# A minibinder against the helix and strand surface of a DNA binding protein

The binder covered a surface of its target, a DNA binding protein, where an exposed strand ran beside a nonpolar patch formed by helices and a loop, with charged residues around the rim. The binder had 63 residues, folded into three strands and a helix. All structures and binding outcomes here were computed, and no affinity measurement supports them.

Target sequence: MEPEEKDRRLWAKIDVDYFDNAKIDTLSDSAQLLHLGLILKAKKQQKGGVMSARTCKARGDAALKELVDGGLIHKIDARTYQLHDYGKHQSDAVELSEKRAKVGRRGAHVTNHEKRRIYVEACEHCQQAAVDGEEWLKHAELGA

Starting binder: MEELFDRTIIIAFVDPEGRVVYAEIPVRFDERFLRLLKAVIREAKRRGGRFYISARPLEEDEQ

Predicted complex (target, then binder):
Amino acid sequence: MEPEEKDRRLWAKIDVDYFDNAKIDTLSDSAQLLHLGLILKAKKQQKGGVMSARTCKARGDAALKELVDGGLIHKIDARTYQLHDYGKHQSDAVELSEKRAKVGRRGAHVTNHEKRRIYVEACEHCQQAAVDGEEWLKHAELGA
Amino acid sequence: MEELFDRTIIIAFVDPEGRVVYAEIPVRFDERFLRLLKAVIREAKRRGGRFYISARPLEEDEQ
Repeated sequence: MEPEEKDRRLWAKIDVDYFDNAKIDTLSDSAQLLHLGLILKAKKQQKGGVMSARTCKARGDAALKELVDGGLIHKIDARTYQLHDYGKHQSDAVELSEKRAKVGRRGAHVTNHEKRRIYVEACEHCQQAAVDGEEWLKHAELGA
Repeated sequence: MEELFDRTIIIAFVDPEGRVVYAEIPVRFDERFLRLLKAVIREAKRRGGRFYISARPLEEDEQ
């Protein structure tokens, strides 16, 4: 099943083993909800998992302390925290988002370049067509 | 916790073949949501895929 054409959501990856991790399994429900919420917020903010102390205290100091004690978040200074291994865990979500963007660019390429016989050097699909020796290029003009 | 999310959470499951299945989860980010999420992830684990969550974006034509 393909994503909807207008779906431009930023996706956060949650490991299928997330709740089986001992660090997660020992958390209270409030701390688990906090950690999940911070992961989603971090993805939306796109700051590499660096979060304000105010945001990290959204479910109270006790839930935050559970995350710190469990190694799931690290205090950077009095005002900021870093989610543990945030970038490592989110690489597949970036890949999913890029796959969707590539599909959209391919459709635009067919319509605007291939059918119009216009080669655009910055277009990855035009570049691949040149590598593949596609026939439409025999009559194509250079575009912007 | 409402400032962290829109009112709808969307889950995407990507199977080993790369196919994407979507599910929408009701609006409250609470213990009931947590129990449902645990059940869904357990099923995703049995299928060997990857699991993602997101919040619904704002409409594009607000301007």

Initially, the binder's third strand paired with the backbone of target A12 and I14, its helix lay over target F19, and its F29 loop rested on target L33, L36 and G37. Each trial made swaps in the template, meaning the best binder so far, and was compared with it.

## The third strand and the helix

Trial 1, L37I with R50K, left predicted binding essentially unchanged. On the binder's helix, isoleucine still met target F19 but no longer reached L36. On the third strand, lysine exchanged arginine's salt bridge to target D92 for one to E95. Neither swap was kept.

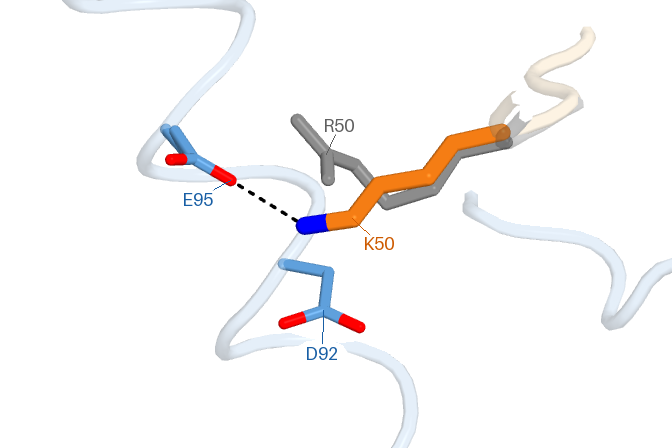
R50K near target D92 and E95, with the old side chain gray, the new one orange and target residues blue. These views use one predicted model apiece and draw its polar contacts as dashes; the text counts only contacts that most of the models share.

In trial 2, F51L and I53R were predicted to destabilize the complex. Both original residues had paired with the target backbone and packed against its I14, with binder I53 also touching target L40. The variant had no reliable pose, but placing a charge in that nonpolar site was a plausible cost.

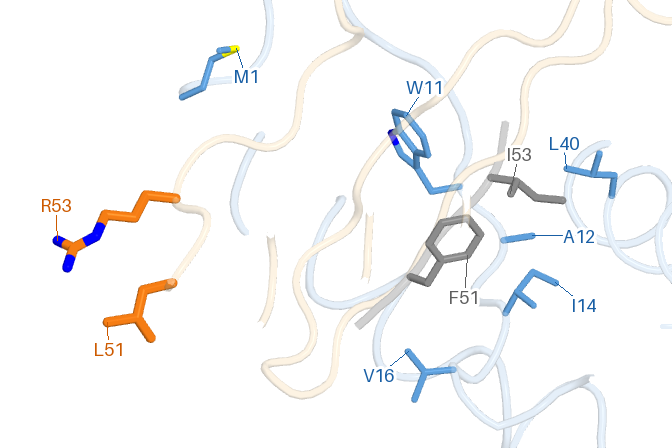
F51L and I53R laid onto the earlier pose, near target A12, I14 and L40.

Trial 3 combined R50Y and I53M and scored level with the template. Tyrosine gave up the salt bridge and only grazed the target. Methionine preserved the backbone bond to target A12 and the packing on I14 and L40, suggesting that another flexible, nonpolar side chain could serve here.

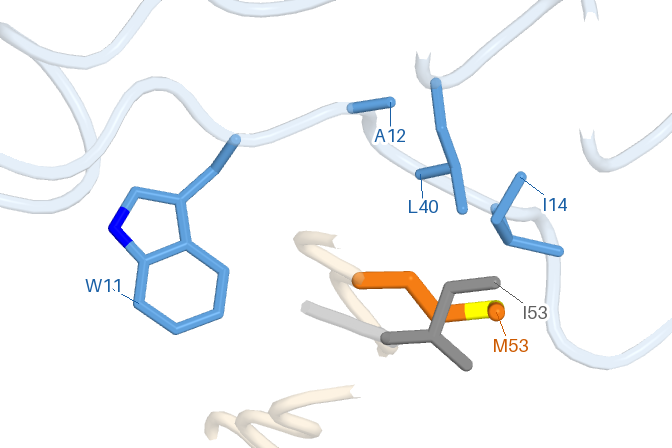
I53M beside target A12, I14 and L40.

With K38R and I41L, trial 4 improved predicted binding and became the template. Both swaps lay on the helix. Arginine, like lysine, packed on target F19 and hydrogen-bonded to Q32, while leucine added target I14 to the contacts with V16 and F19. Fuller nonpolar packing may have helped, although the pose also shifted and neither swap was tested alone.

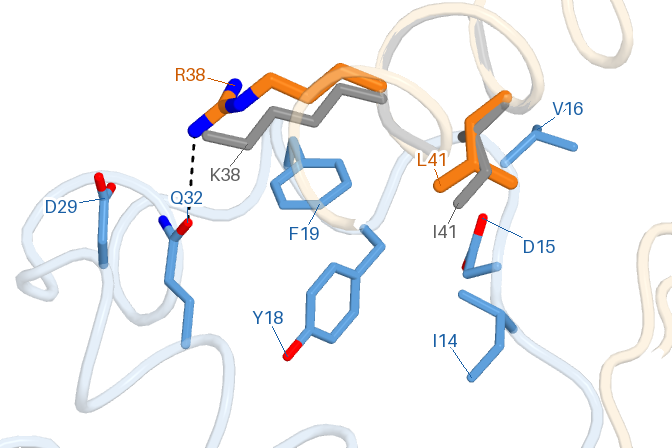
I41L and K38R among target I14, V16, F19 and Q32.

## The N-terminus and the contacts around target L33

Trial 5, M1E with I11L, made no appreciable difference to predicted binding. The binder's first residue lost its packing on target A58 and R59, while position 11, on the first strand, skimmed target W11 as before. The terminal contact therefore appeared dispensable.

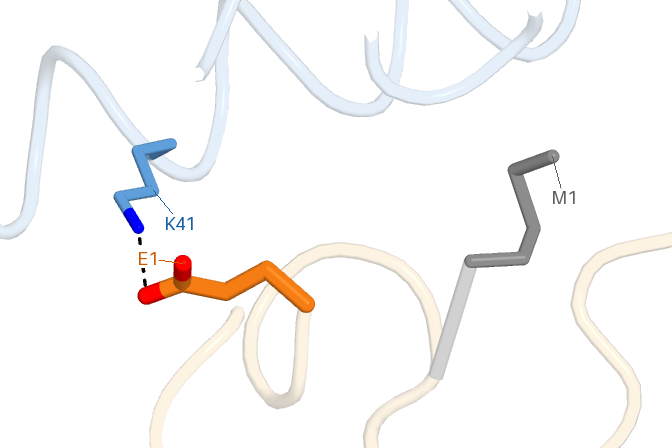
M1E near target K41, with the old binder laid onto the new pose.

L34I, alone in trial 6, scored about the same as the template. This helix position kept target F19, Q32 and L33 but lost D29, and binder R38 lost its hydrogen bond to target Q32. Either branched, nonpolar side chain seemed adequate.

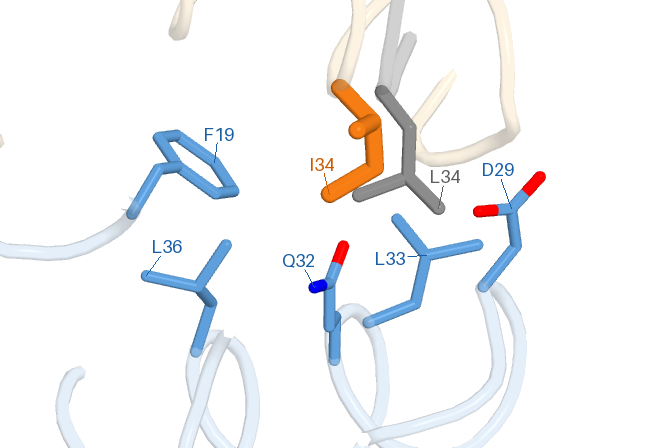
L34I facing target F19, D29, Q32 and L33.

The single swap of trial 7, F29W, was predicted to stabilize the complex and was carried forward. In this loop, phenylalanine had packed on target L33, L36, G37 and L40 and made a backbone hydrogen bond to R59. Tryptophan kept the packing and bonded instead to the backbone of target L33. Its larger ring and NH donor probably suited this helix face, where glycine left room near the backbone.

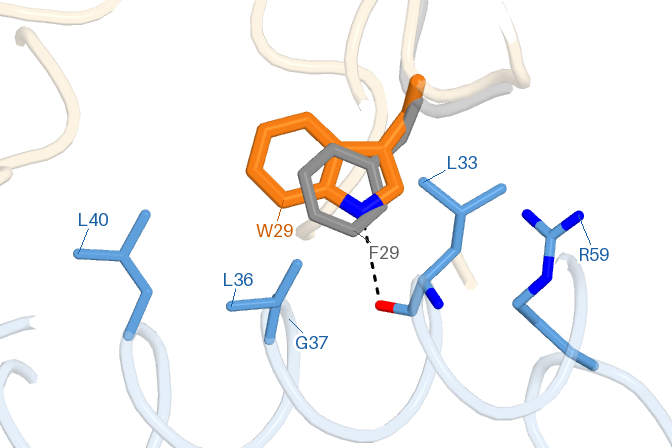
F29W against target L33, L36, G37 and L40.

Predicted binding held steady in trial 8, with M1L and E3D. Leucine lost methionine's contacts with target A58 and R59, and neither acid at binder position 3 engaged the target consistently. The template stood.

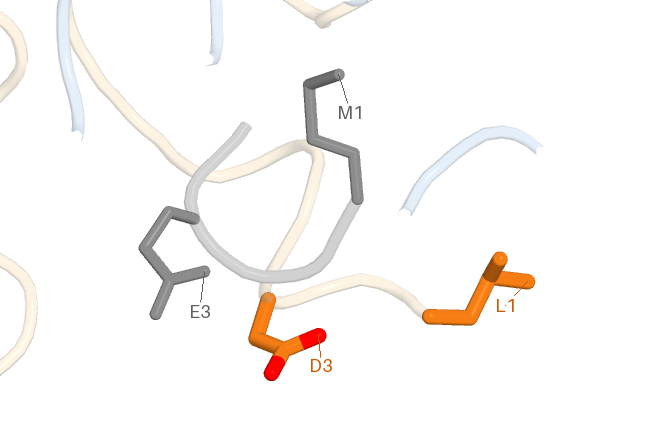
M1L and E3D, with the old binder laid onto the new pose and no target residue close enough to draw.

## The strands near target W11 and the adjoining helix contacts

Trial 9 paired I11V with S54I and scored below the template. Valine lost the faint touch on target W11, and isoleucine, on the third strand, kept W11 but lost serine's contact with target R9. The pose shifted, taking binder Y52 off target A12, A93 and L96. The bulkier branched residue may have unsettled the strand.

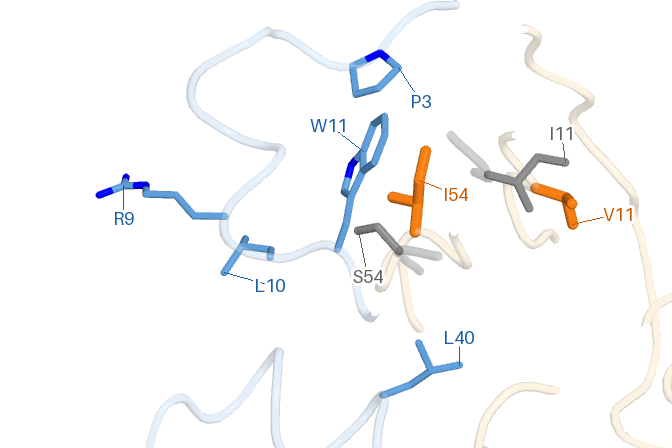
S54I and I11V near target R9, L10 and W11.

In trial 10, I11F and L37R sharply reduced predicted binding. No dependable pose emerged. Binder I11 had been peripheral, whereas L37 had packed on target F19 and L36, so burying arginine there was the likelier problem, though phenylalanine might also have disturbed the binder's fold.

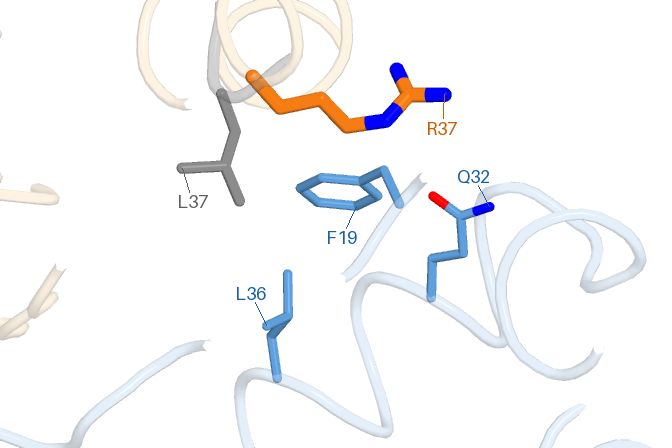
L37R beside target F19, Q32 and L36.

S54N and R56N, in trial 11, scored above the template and replaced it. Binder N54 kept target W11 but lost R9, and the swap at loop position 56 removed a positive charge near that arginine. Between them, binder A55 gained a backbone hydrogen bond to target L10 and packed on L10 and K43. Relieving repulsion may have allowed the strand pairing to extend, but the credit belonged to the pair.

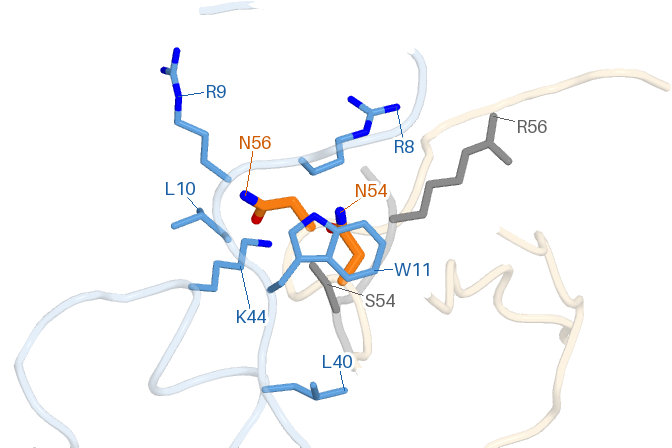
S54N and R56N near target R9, L10, W11 and K44.

Trial 12 made the reversions W29F and N54S, which were predicted to destabilize the complex. Phenylalanine lost the hydrogen bond to target L33 and the packing on L40, while serine regained target R9. This agreed with the earlier gain from tryptophan, without settling the contribution of binder N54.

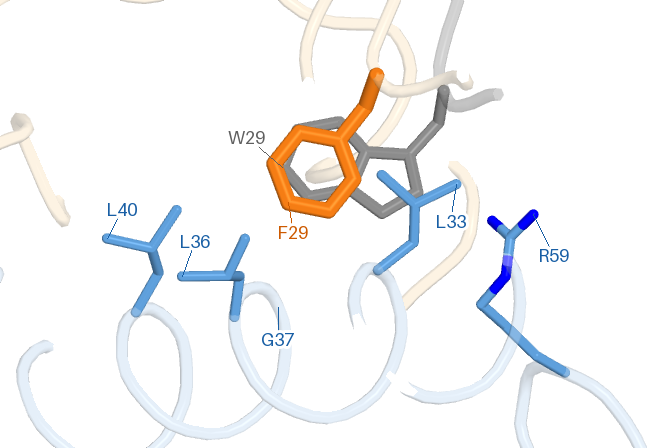
W29F beside target L33, L36, G37 and L40.

Trial 13, L37I with R50Y, scored far below the template. Isoleucine again lost target L36, tyrosine packed on target K13 where arginine had only brushed it, and binder A55 stopped packing on target L10. These modest changes did not explain so large a drop. Each swap had appeared in a neutral trial, so the combination or the newer template may have mattered.

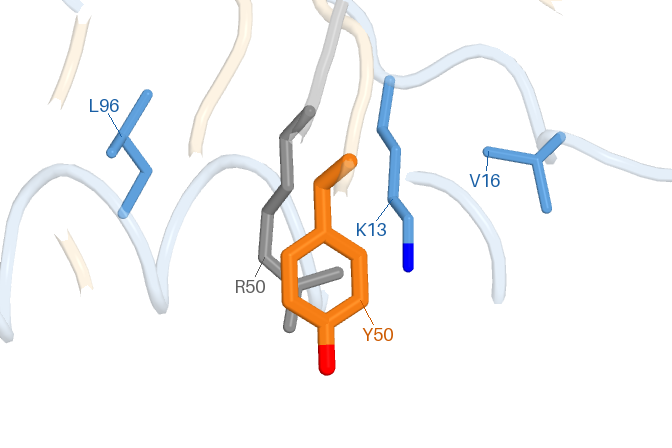
R50Y near target K13, V16 and L96.

Predicted binding fell in trial 14, with I53Y and N54D. Tyrosine kept isoleucine's contacts and added a hydrogen bond to the backbone of target L36, and aspartate formed salt bridges with target R9 and K44. However, binder A55 lost its backbone bond and packing, which suggested that the new side-chain contacts did not compensate for shorter strand pairing.

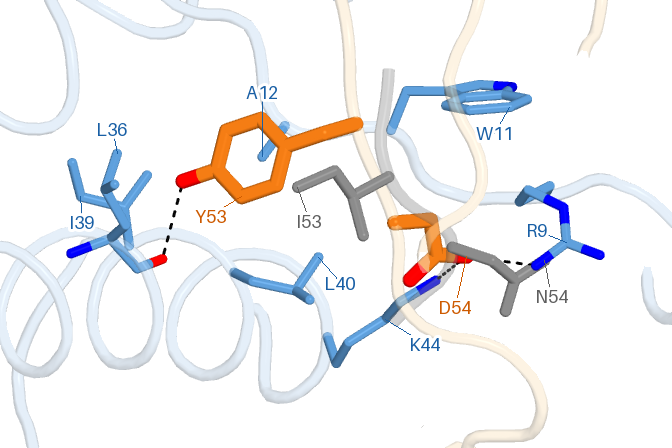
I53Y and N54D among target R9, A12, L36, L40 and K44.

In trial 15, I10Y and D30E were predicted to destabilize the complex severely. Tyrosine, on the first strand, packed on target W11 as isoleucine had, and glutamate, in the loop, gained packing on target L33 and a salt bridge to R59. Neighbouring binder W29 lost its hydrogen bond to target L33 and its contact with G37, a possible source of the decline.

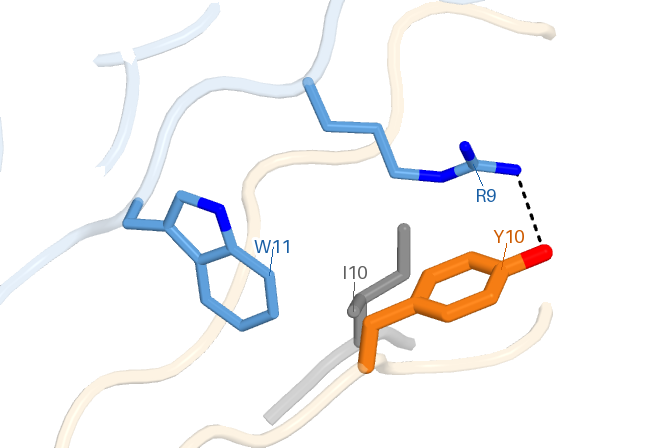
I10Y near target R9 and W11, with the old binder laid onto the new pose.

## The patch around target F19 and the flanking strand

Trial 16 introduced L37R and L41P and greatly reduced predicted binding. The variant could not be placed with confidence. The two leucines had covered target I14, V16, F19 and L36; arginine presumably brought charge into this patch, while proline, lacking a backbone NH, probably distorted the binder's helix.

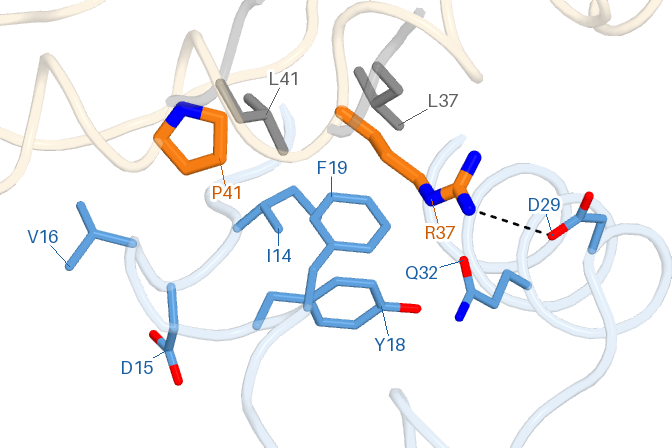
L41P and L37R near target I14, V16, F19 and Q32.

L41Y and A55V, in trial 17, scored well below the template, a large loss. Tyrosine hydrogen-bonded to the backbone of target V16 but gave up I14. Valine kept only target L40, losing alanine's packing on L10 and K43 and its backbone bond to L10. Binder L37 and Y52 also shed contacts, suggesting that the added bulk fitted poorly.

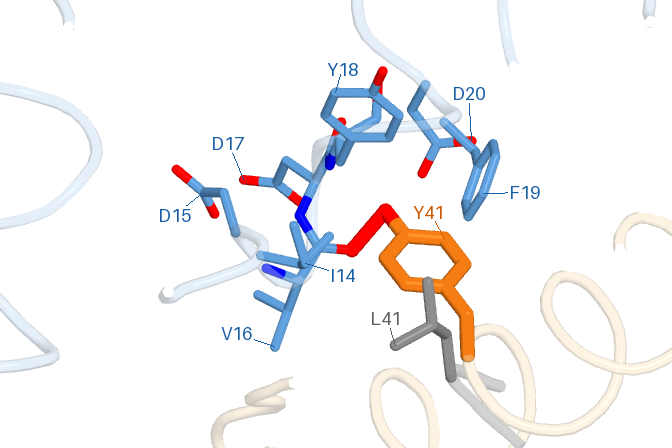
L41Y beside target I14, V16, D17 and F19.

Trial 18, E3H with Y52F, was predicted to stabilize the complex and became the template. Histidine lightly touched target A58, where glutamate had had no stable partner. On the third strand, phenylalanine retained target W11, A12 and K13 but lost L96. Dropping a hydroxyl might have eased burial of the ring, but the contacts gave no clear explanation.

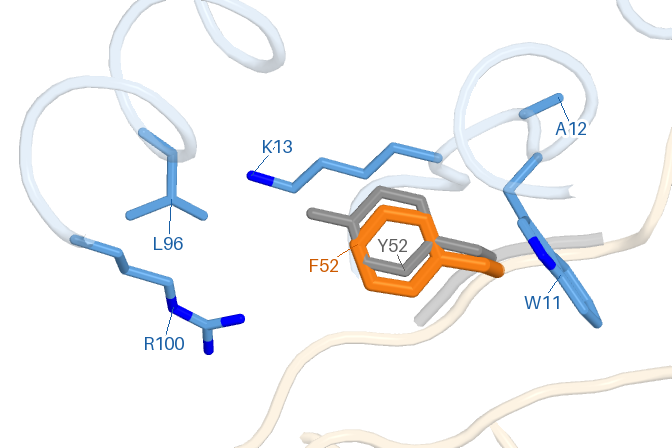
Y52F near target W11, A12, K13 and L96.

With L34E and R38F, trial 19 lowered predicted binding steeply and gave no trustworthy pose. Binder L34 had packed on target F19, D29, Q32 and L33, and R38 on F19. Glutamate would have placed an acid in a largely nonpolar site next to target D29, although the phenylalanine could also have contributed.

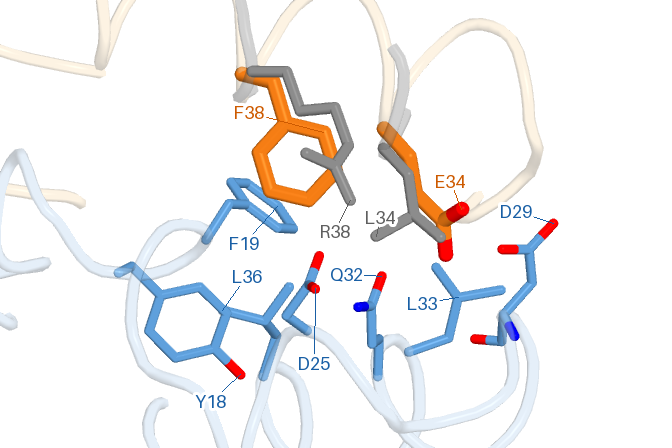
L34E and R38F laid onto the earlier pose, near target F19, D29, Q32 and L33.

## The interface as a whole

The best design came from trial 18 and carried E3H, F29W, K38R, I41L, Y52F, S54N and R56N. Its predicted binding was far better than that of the starting binder, and its interface was modelled with confidence.

Final binder: MEHLFDRTIIIAFVDPEGRVVYAEIPVRWDERFLRLLRAVLREAKRRGGRFFINANPLEEDEQ

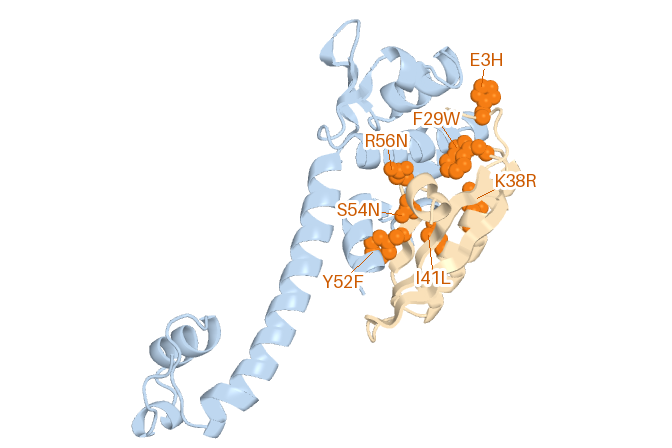
The final complex, with the target pale blue, the binder pale orange and side chains that differ from the start shown as orange spheres.

The predictions favored a binder that paired with the target's exposed strand and covered the nonpolar patch beside it. Binder F51, I53 and A55 supplied backbone bonds to target I14, A12 and L10, best accompanied by a nonpolar side chain at 53, a small one at 55, an aromatic ring at 52 and neutral, polar residues at 54 and 56. Binder leucines 34, 37 and 41, with R38 alongside, covered target F19, while binder K45 formed salt bridges to target D17 and D20 at the rim. The clearest individual preference was for tryptophan at binder position 29, offering both packing and a hydrogen bond to the target's helix.

Although they came from paired swaps, the predicted losses argued against charge at binder positions 34, 37 and 53, proline or tyrosine at 41, and new salt bridges gained at the expense of strand pairing or the fit of W29.